Engineer: The target is a DinB family protein from Bacillaceae: MNLLLLHHLETVRSITLKVLSSVTEQESLVTPDGFSNNIFWNLGHIVYIQEKLVFELAGKKNQLPASYERLFTAETKPSQWKETPPTLIQLKEELMT

The starting minibinder is: MSALIAYLRASLRILLPILRQAERIAPPRERERRRQIVAEALQELREAGFTDEELERLAREDQ

Folding the sequences together gives this model.
Amino acid sequence: MNLLLLHHLETVRSITLKVLSSVTEQESLVTPDGFSNNIFWNLGHIVYIQEKLVFELAGKKNQLPASYERLFTAETKPSQWKETPPTLIQLKEELMT
Amino acid sequence: MSALIAYLRASLRILLPILRQAERIAPPRERERRRQIVAEALQELREAGFTDEELERLAREDQ
């Protein structure tokens, strides 16, 4: 395992969480002009990718609700959501695990 | 490329629009503070060894 790679991953995650601490849930759901997604979606996307990585590395079953695939995969965007997403707090907690 | 490297690239690719979106959505009373938080985040990335050219390239790949 490359210690420099792990340090970079932790740094990026730390910065991401720090920026997210300055944003309210309401703000995170705003899709600004020129974007097809928002901060909330991007956080959900990171959580989805992280879970797939853990699943692939550990050989374990995916533990995220099936709705995450419908909400946060690369082909999705907030304007197409047909179901209630999780809370921002839940997403932040899942990123930290 | 290993799964961890792919995850690092994806995380960076996602962090950059988060920074731009955070600044864009800031209400008037938070605009300067948010700008400072984003500037600090970019500086921390540079100090960690991510060059401005690498960050810009990843931002374009997100299009």

Where do they meet?

Analyst: The binder's first helix runs from target Leu5 and Leu9, past Val12 and Ile15, to the loop holding Pro32 and Phe35. Its second helix lies by target Ile15, Lys18 and Glu27. All structures and binding outcomes here are computed, not measured in a lab.

Engineer: How does the first trial, L4M, rank against the start?

Analyst: Level, by prediction. In the first helix, methionine keeps target Leu5 and trades Leu57 for Leu6 and Leu9, one hydrophobic contact for another.

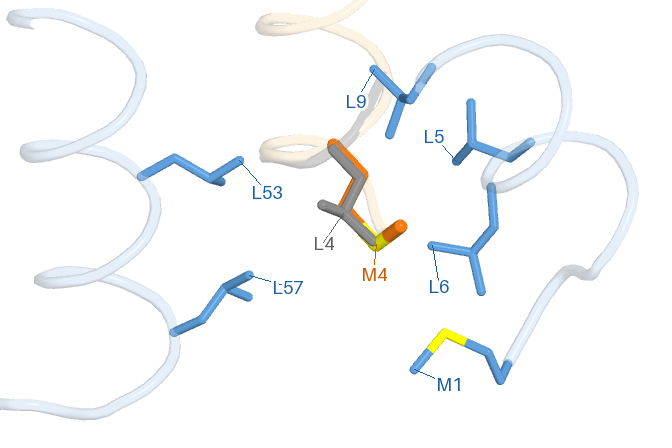
L4M near target Leu5, Leu6, Leu9 and Leu57, with the old side chain gray, the new orange and target residues blue. Throughout, dashed lines are the polar contacts of just the one model drawn; only those that persist from model to model count as bonds in the text.

Engineer: Is L12F better, worse or equivalent?

Analyst: Predicted equivalent. Leucine rests on target Val12, which the larger ring only grazes, while binder Ile18 gains target Ile39.

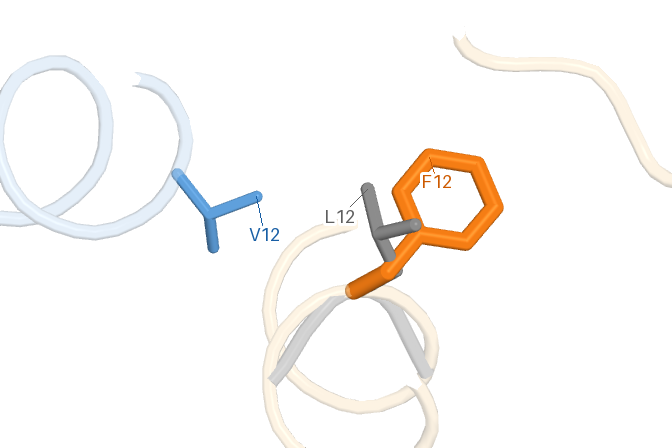
L12F beside target Val12.

Engineer: Would L8F strengthen the grip?

Analyst: No, modelled binding barely moves. Both side chains cover target Leu5, His8 and Leu9, and neighboring binder residues both gain and lose contacts.

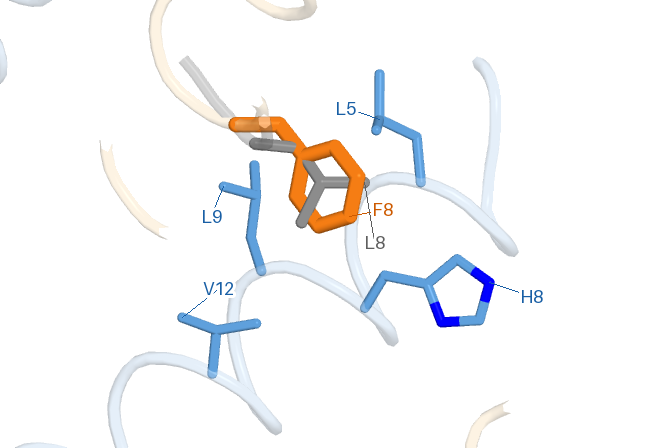
L8F with target Leu5, His8 and Leu9.

Engineer: Where does L15Y+A22Q rank?

Analyst: Far below the start, with no reliable pose predicted. Binder Leu15 sits against target Ile15 and Thr16, and Ala22 skims Val19, Val23 and Ile39. Larger, more polar replacements may not fit, though either could be responsible.

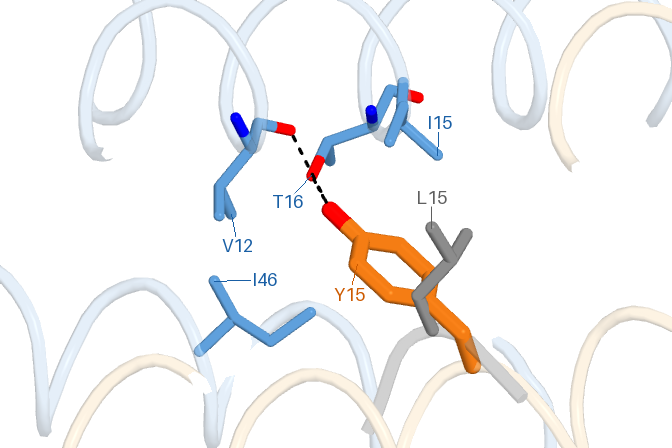
L15Y by target Val12, Ile15 and Thr16.

Engineer: How do you judge L19F+R34Q?

Analyst: Equivalent in the model. Phenylalanine keeps leucine's contact with target Val19. In the second helix, glutamine gives up arginine's salt bridge to target Glu27 but still hydrogen-bonds to Ser22.

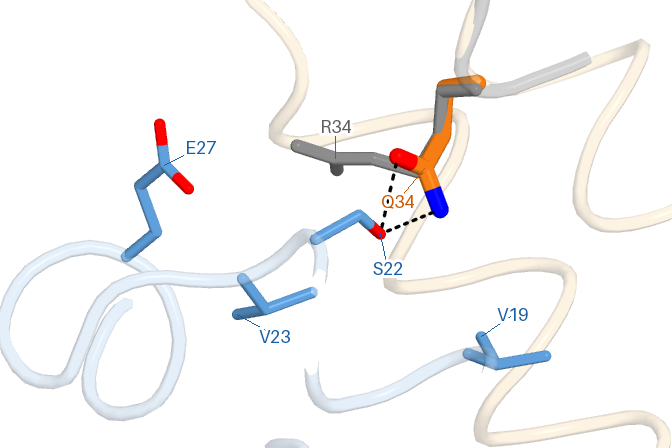
R34Q near target Ser22 and Glu27.

Engineer: Does I25E+F50Y tighten binding?

Analyst: No, the predicted grip weakens. Of Ile25's target partners, Glu27, Val30 and Pro32, glutamate keeps only Val30, perhaps repelled by Glu27. In the binder's loop, Tyr50 adds a hydrogen bond to target His8 but loses Val12. Binder Gln21 and Arg24 also lose hydrogen bonds.

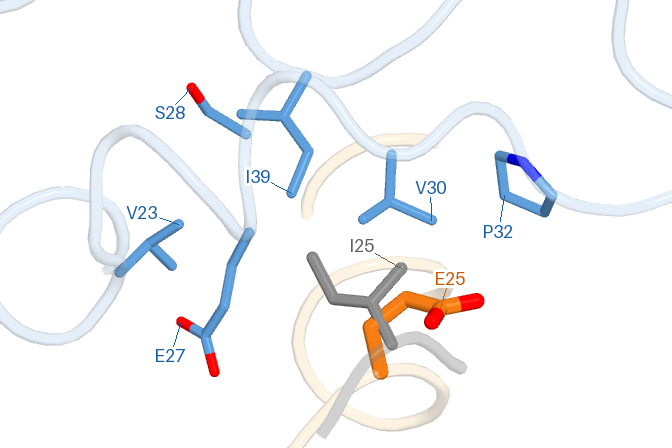
I25E with target Glu27, Val30 and Pro32.

Engineer: How does P17Q compare?

Analyst: It is predicted above the start and becomes the current lead. Proline hardly reaches target Phe35 and Asn42, whereas glutamine lies against Phe35. Removing a mid-helix proline may also steady the helix, and binder Leu15 and Ile18 gain target Val12 and Ile39, respectively.

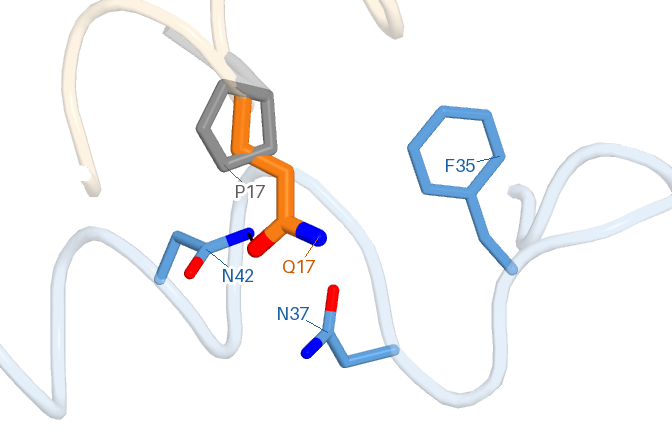
P17Q beside target Phe35, Asn37 and Asn42.

Engineer: What is the verdict on R20K+R34L?

Analyst: A worse binder, as computed. Lys20 keeps arginine's contact with target Phe35, but Leu34 forfeits the bonds to Ser22 and Glu27, and binder Gln17 slips off Phe35. The salt bridge alone is an unlikely explanation, since the R34Q variant loses it too.

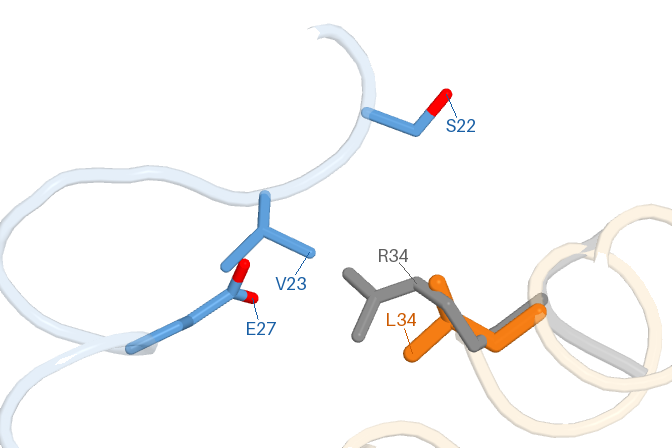
R34L near target Ser22 and Glu27.

Engineer: Would I5S+Y7F+L19M hold the target more firmly?

Analyst: Yes, predicted binding strengthens, and this becomes the current lead. Phe7 loses tyrosine's hydrogen bond to target Arg13 but retains Leu9, Ile49, Gln50 and Leu53, a largely nonpolar patch suited to a plain ring. Ser5 mostly withdraws from target Leu5, and Met19 stays on Val19. These contacts don't explain the gain or single out a substitution.

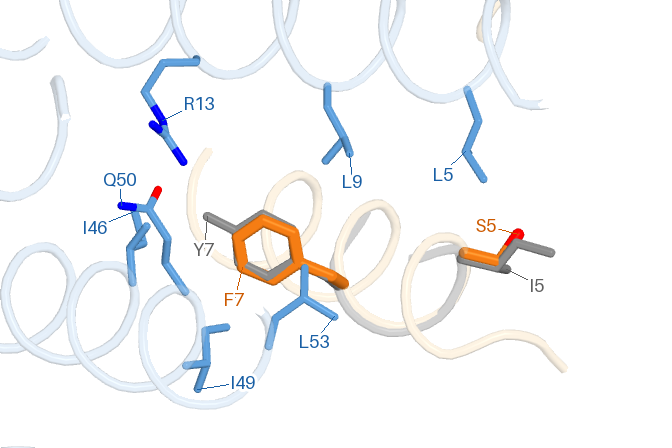
Y7F+I5S with target Leu5, Leu9, Arg13, Ile49, Gln50 and Leu53.

Engineer: Where does I18M stand against the current lead?

Analyst: Level with it, in the prediction. Methionine keeps target Ile39 and Asn42 and extends to Thr16 and Leu20. Binder Met19 and Ile37 lose target Val19, possibly offsetting that reach.

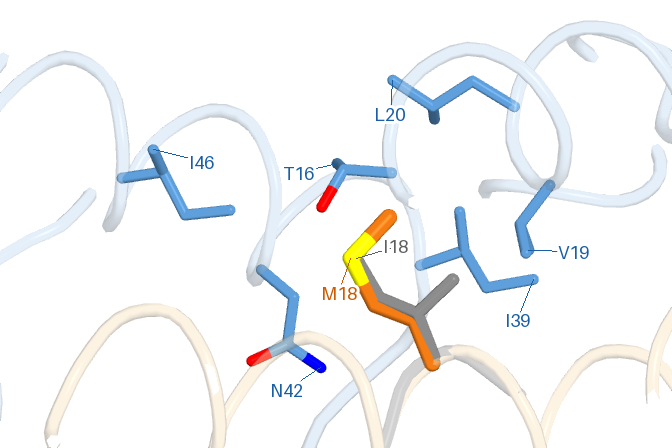
I18M among target Thr16, Leu20, Ile39 and Asn42.

Engineer: Evaluate S5D+L8I+R34V.

Analyst: Computed as equivalent. Asp5 settles against target Leu5, and Ile8 preserves leucine's contacts. Val34 abandons the bonds to target Ser22 and Glu27, so they appear dispensable in this combination.

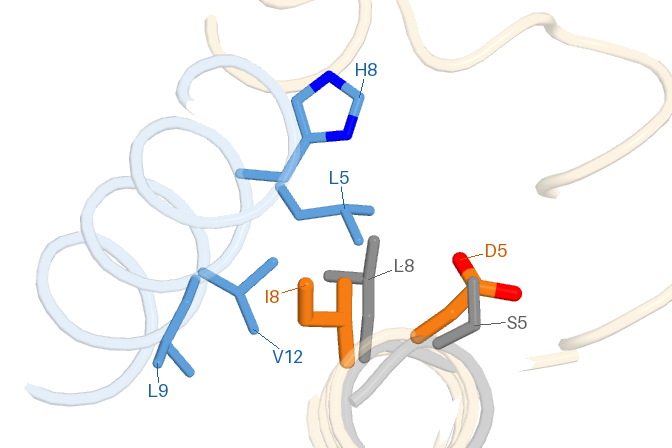
L8I+S5D by target Leu5, His8 and Leu9.

Engineer: Does L4V+L8F+Q21H improve the hold?

Analyst: No, it is expected to weaken. Val4 shifts from target Leu6 and Leu9 to Met1 and Leu57, and Phe8 adds Val12. His21 fills glutamine's place but loses its hydrogen bonds to target Asn37, Ile39 and Asn42. That loss is a plausible cause, since L8F alone is neutral earlier, but Val4 may contribute.

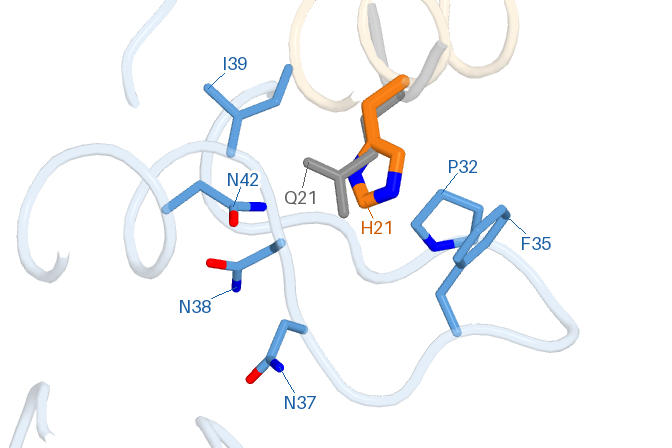
Q21H with target Phe35, Asn37, Ile39 and Asn42.

Engineer: How does P27H rank?

Analyst: Alongside the current lead, by prediction. This binder loop proline only brushes target Glu27, and histidine finds no lasting partner.

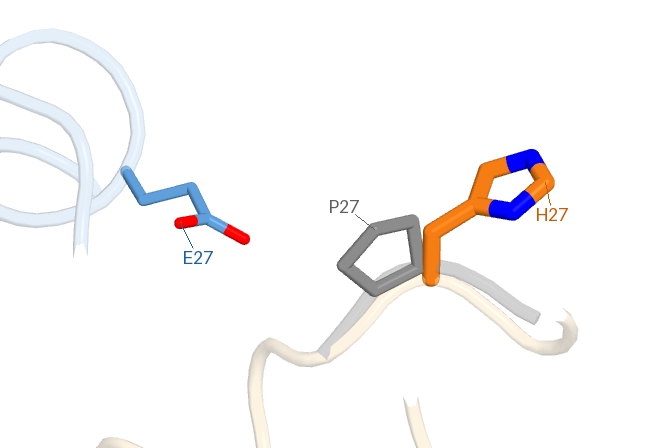
P27H near target Glu27.

Engineer: Better, worse or equivalent for I25V+Q63N?

Analyst: Predicted better, so it becomes the current lead. The smaller valine retains target Glu27, Val30 and Pro32. At the binder's C-terminus, asparagine faintly touches target Asn37, Trp41, His45 and Ala74, where glutamine has no stable contact. Neither change clearly accounts for the gain.

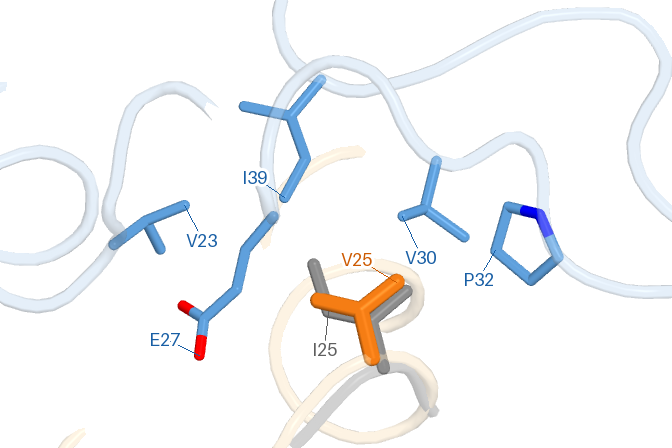
I25V against target Glu27, Val30 and Pro32.

Engineer: Would S2Q add grip?

Analyst: No, modelled binding stays about the same. Near the binder's N-terminus, serine grazes target Leu5, and glutamine makes no persistent contact.

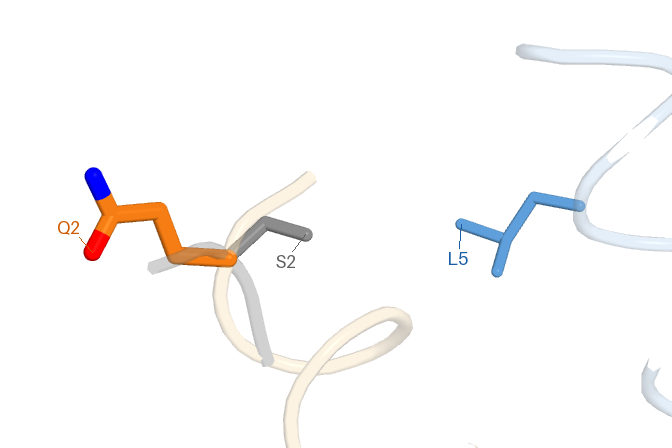
S2Q near target Leu5.

Engineer: Where do you place I18V+R24L+I37L?

Analyst: Level, as computed. Val18 keeps target Ile39 and Asn42. Leu24 retains target Pro32 and Phe35 without arginine's hydrogen bond to the Asp33 backbone, and Leu37 loosens from Val19. The retained packing may be enough.

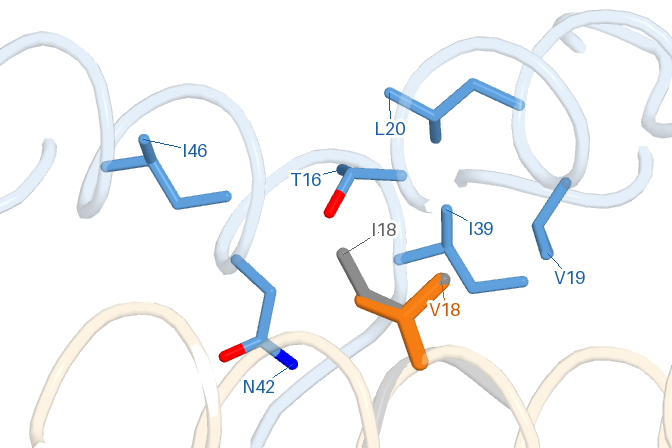
I18V by target Ile39 and Asn42.

Engineer: What is your assessment of L4M+L15A+I18M?

Analyst: Equivalent, the model predicts. Ala15 nearly lets go of target Val12, Ile15 and Thr16. Met4 adds target Leu9 and Leu53, while Met18 trades Ile39 for Thr16 and Leu20, perhaps compensating.

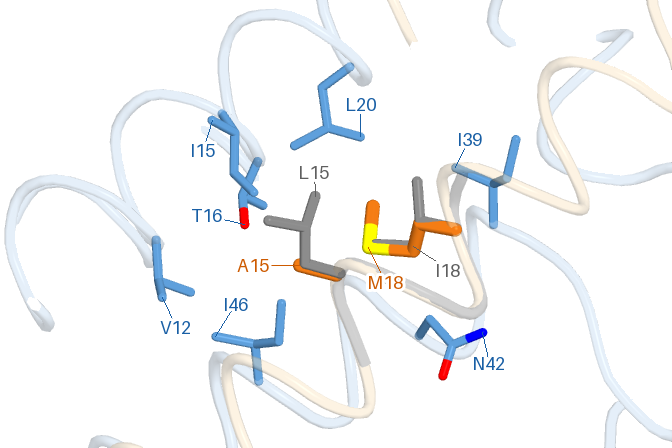
I18M+L15A with target Val12, Ile15, Thr16, Leu20 and Asn42.

Engineer: Which design is best overall?

Analyst: The one carrying I5S+Y7F+P17Q+L19M+I25V+Q63N, predicted to bind far better than the start, with a confidently modelled interface: MSALSAFLRASLRILLQIMRQAERVAPPRERERRRQIVAEALQELREAGFTDEELERLAREDN

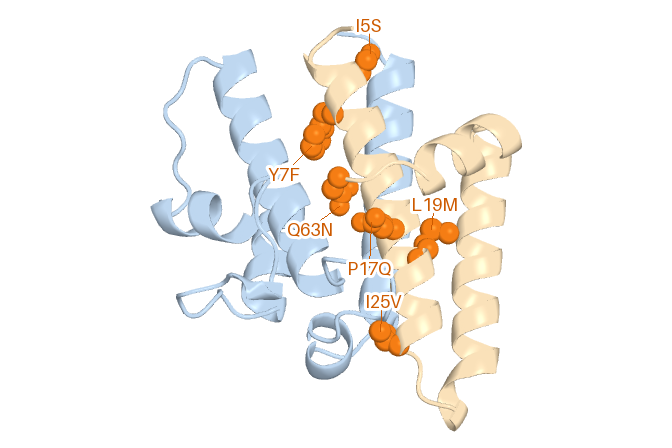
The final complex, with the target pale blue, the binder pale orange and side chains differing from the start as orange spheres.

Engineer: What does this target want from a binder?

Analyst: The predictions favor a hydrophobic helical face with a polar anchor. Binder Phe7 covers target Leu9, Ile49 and Leu53, Leu8 meets Leu5 and His8, and Ile14 lies on Asn42, His45 and Ile46. Nonpolar side chains at binder 15, 18 and 19 continue that face, with some freedom in size. Binder Glu44, Leu45 and Phe50 add contacts at target Lys18, Ile15 and Val12, though none is varied alone.

At the target's loop, the model favors glutamine over proline at binder 17, the hydrogen-bonding amide of Gln21, and a compact hydrophobic residue at 25. Binder Arg24 and Arg34 make polar bonds that some variants manage without.

The combinations to avoid are L15Y+A22Q above all, then I25E+F50Y, R20K+R34L and L4V+L8F+Q21H. Bulk at 15 or 22, an acid at 25 and loss of the amide at 21 are suspects, but no trial isolates them.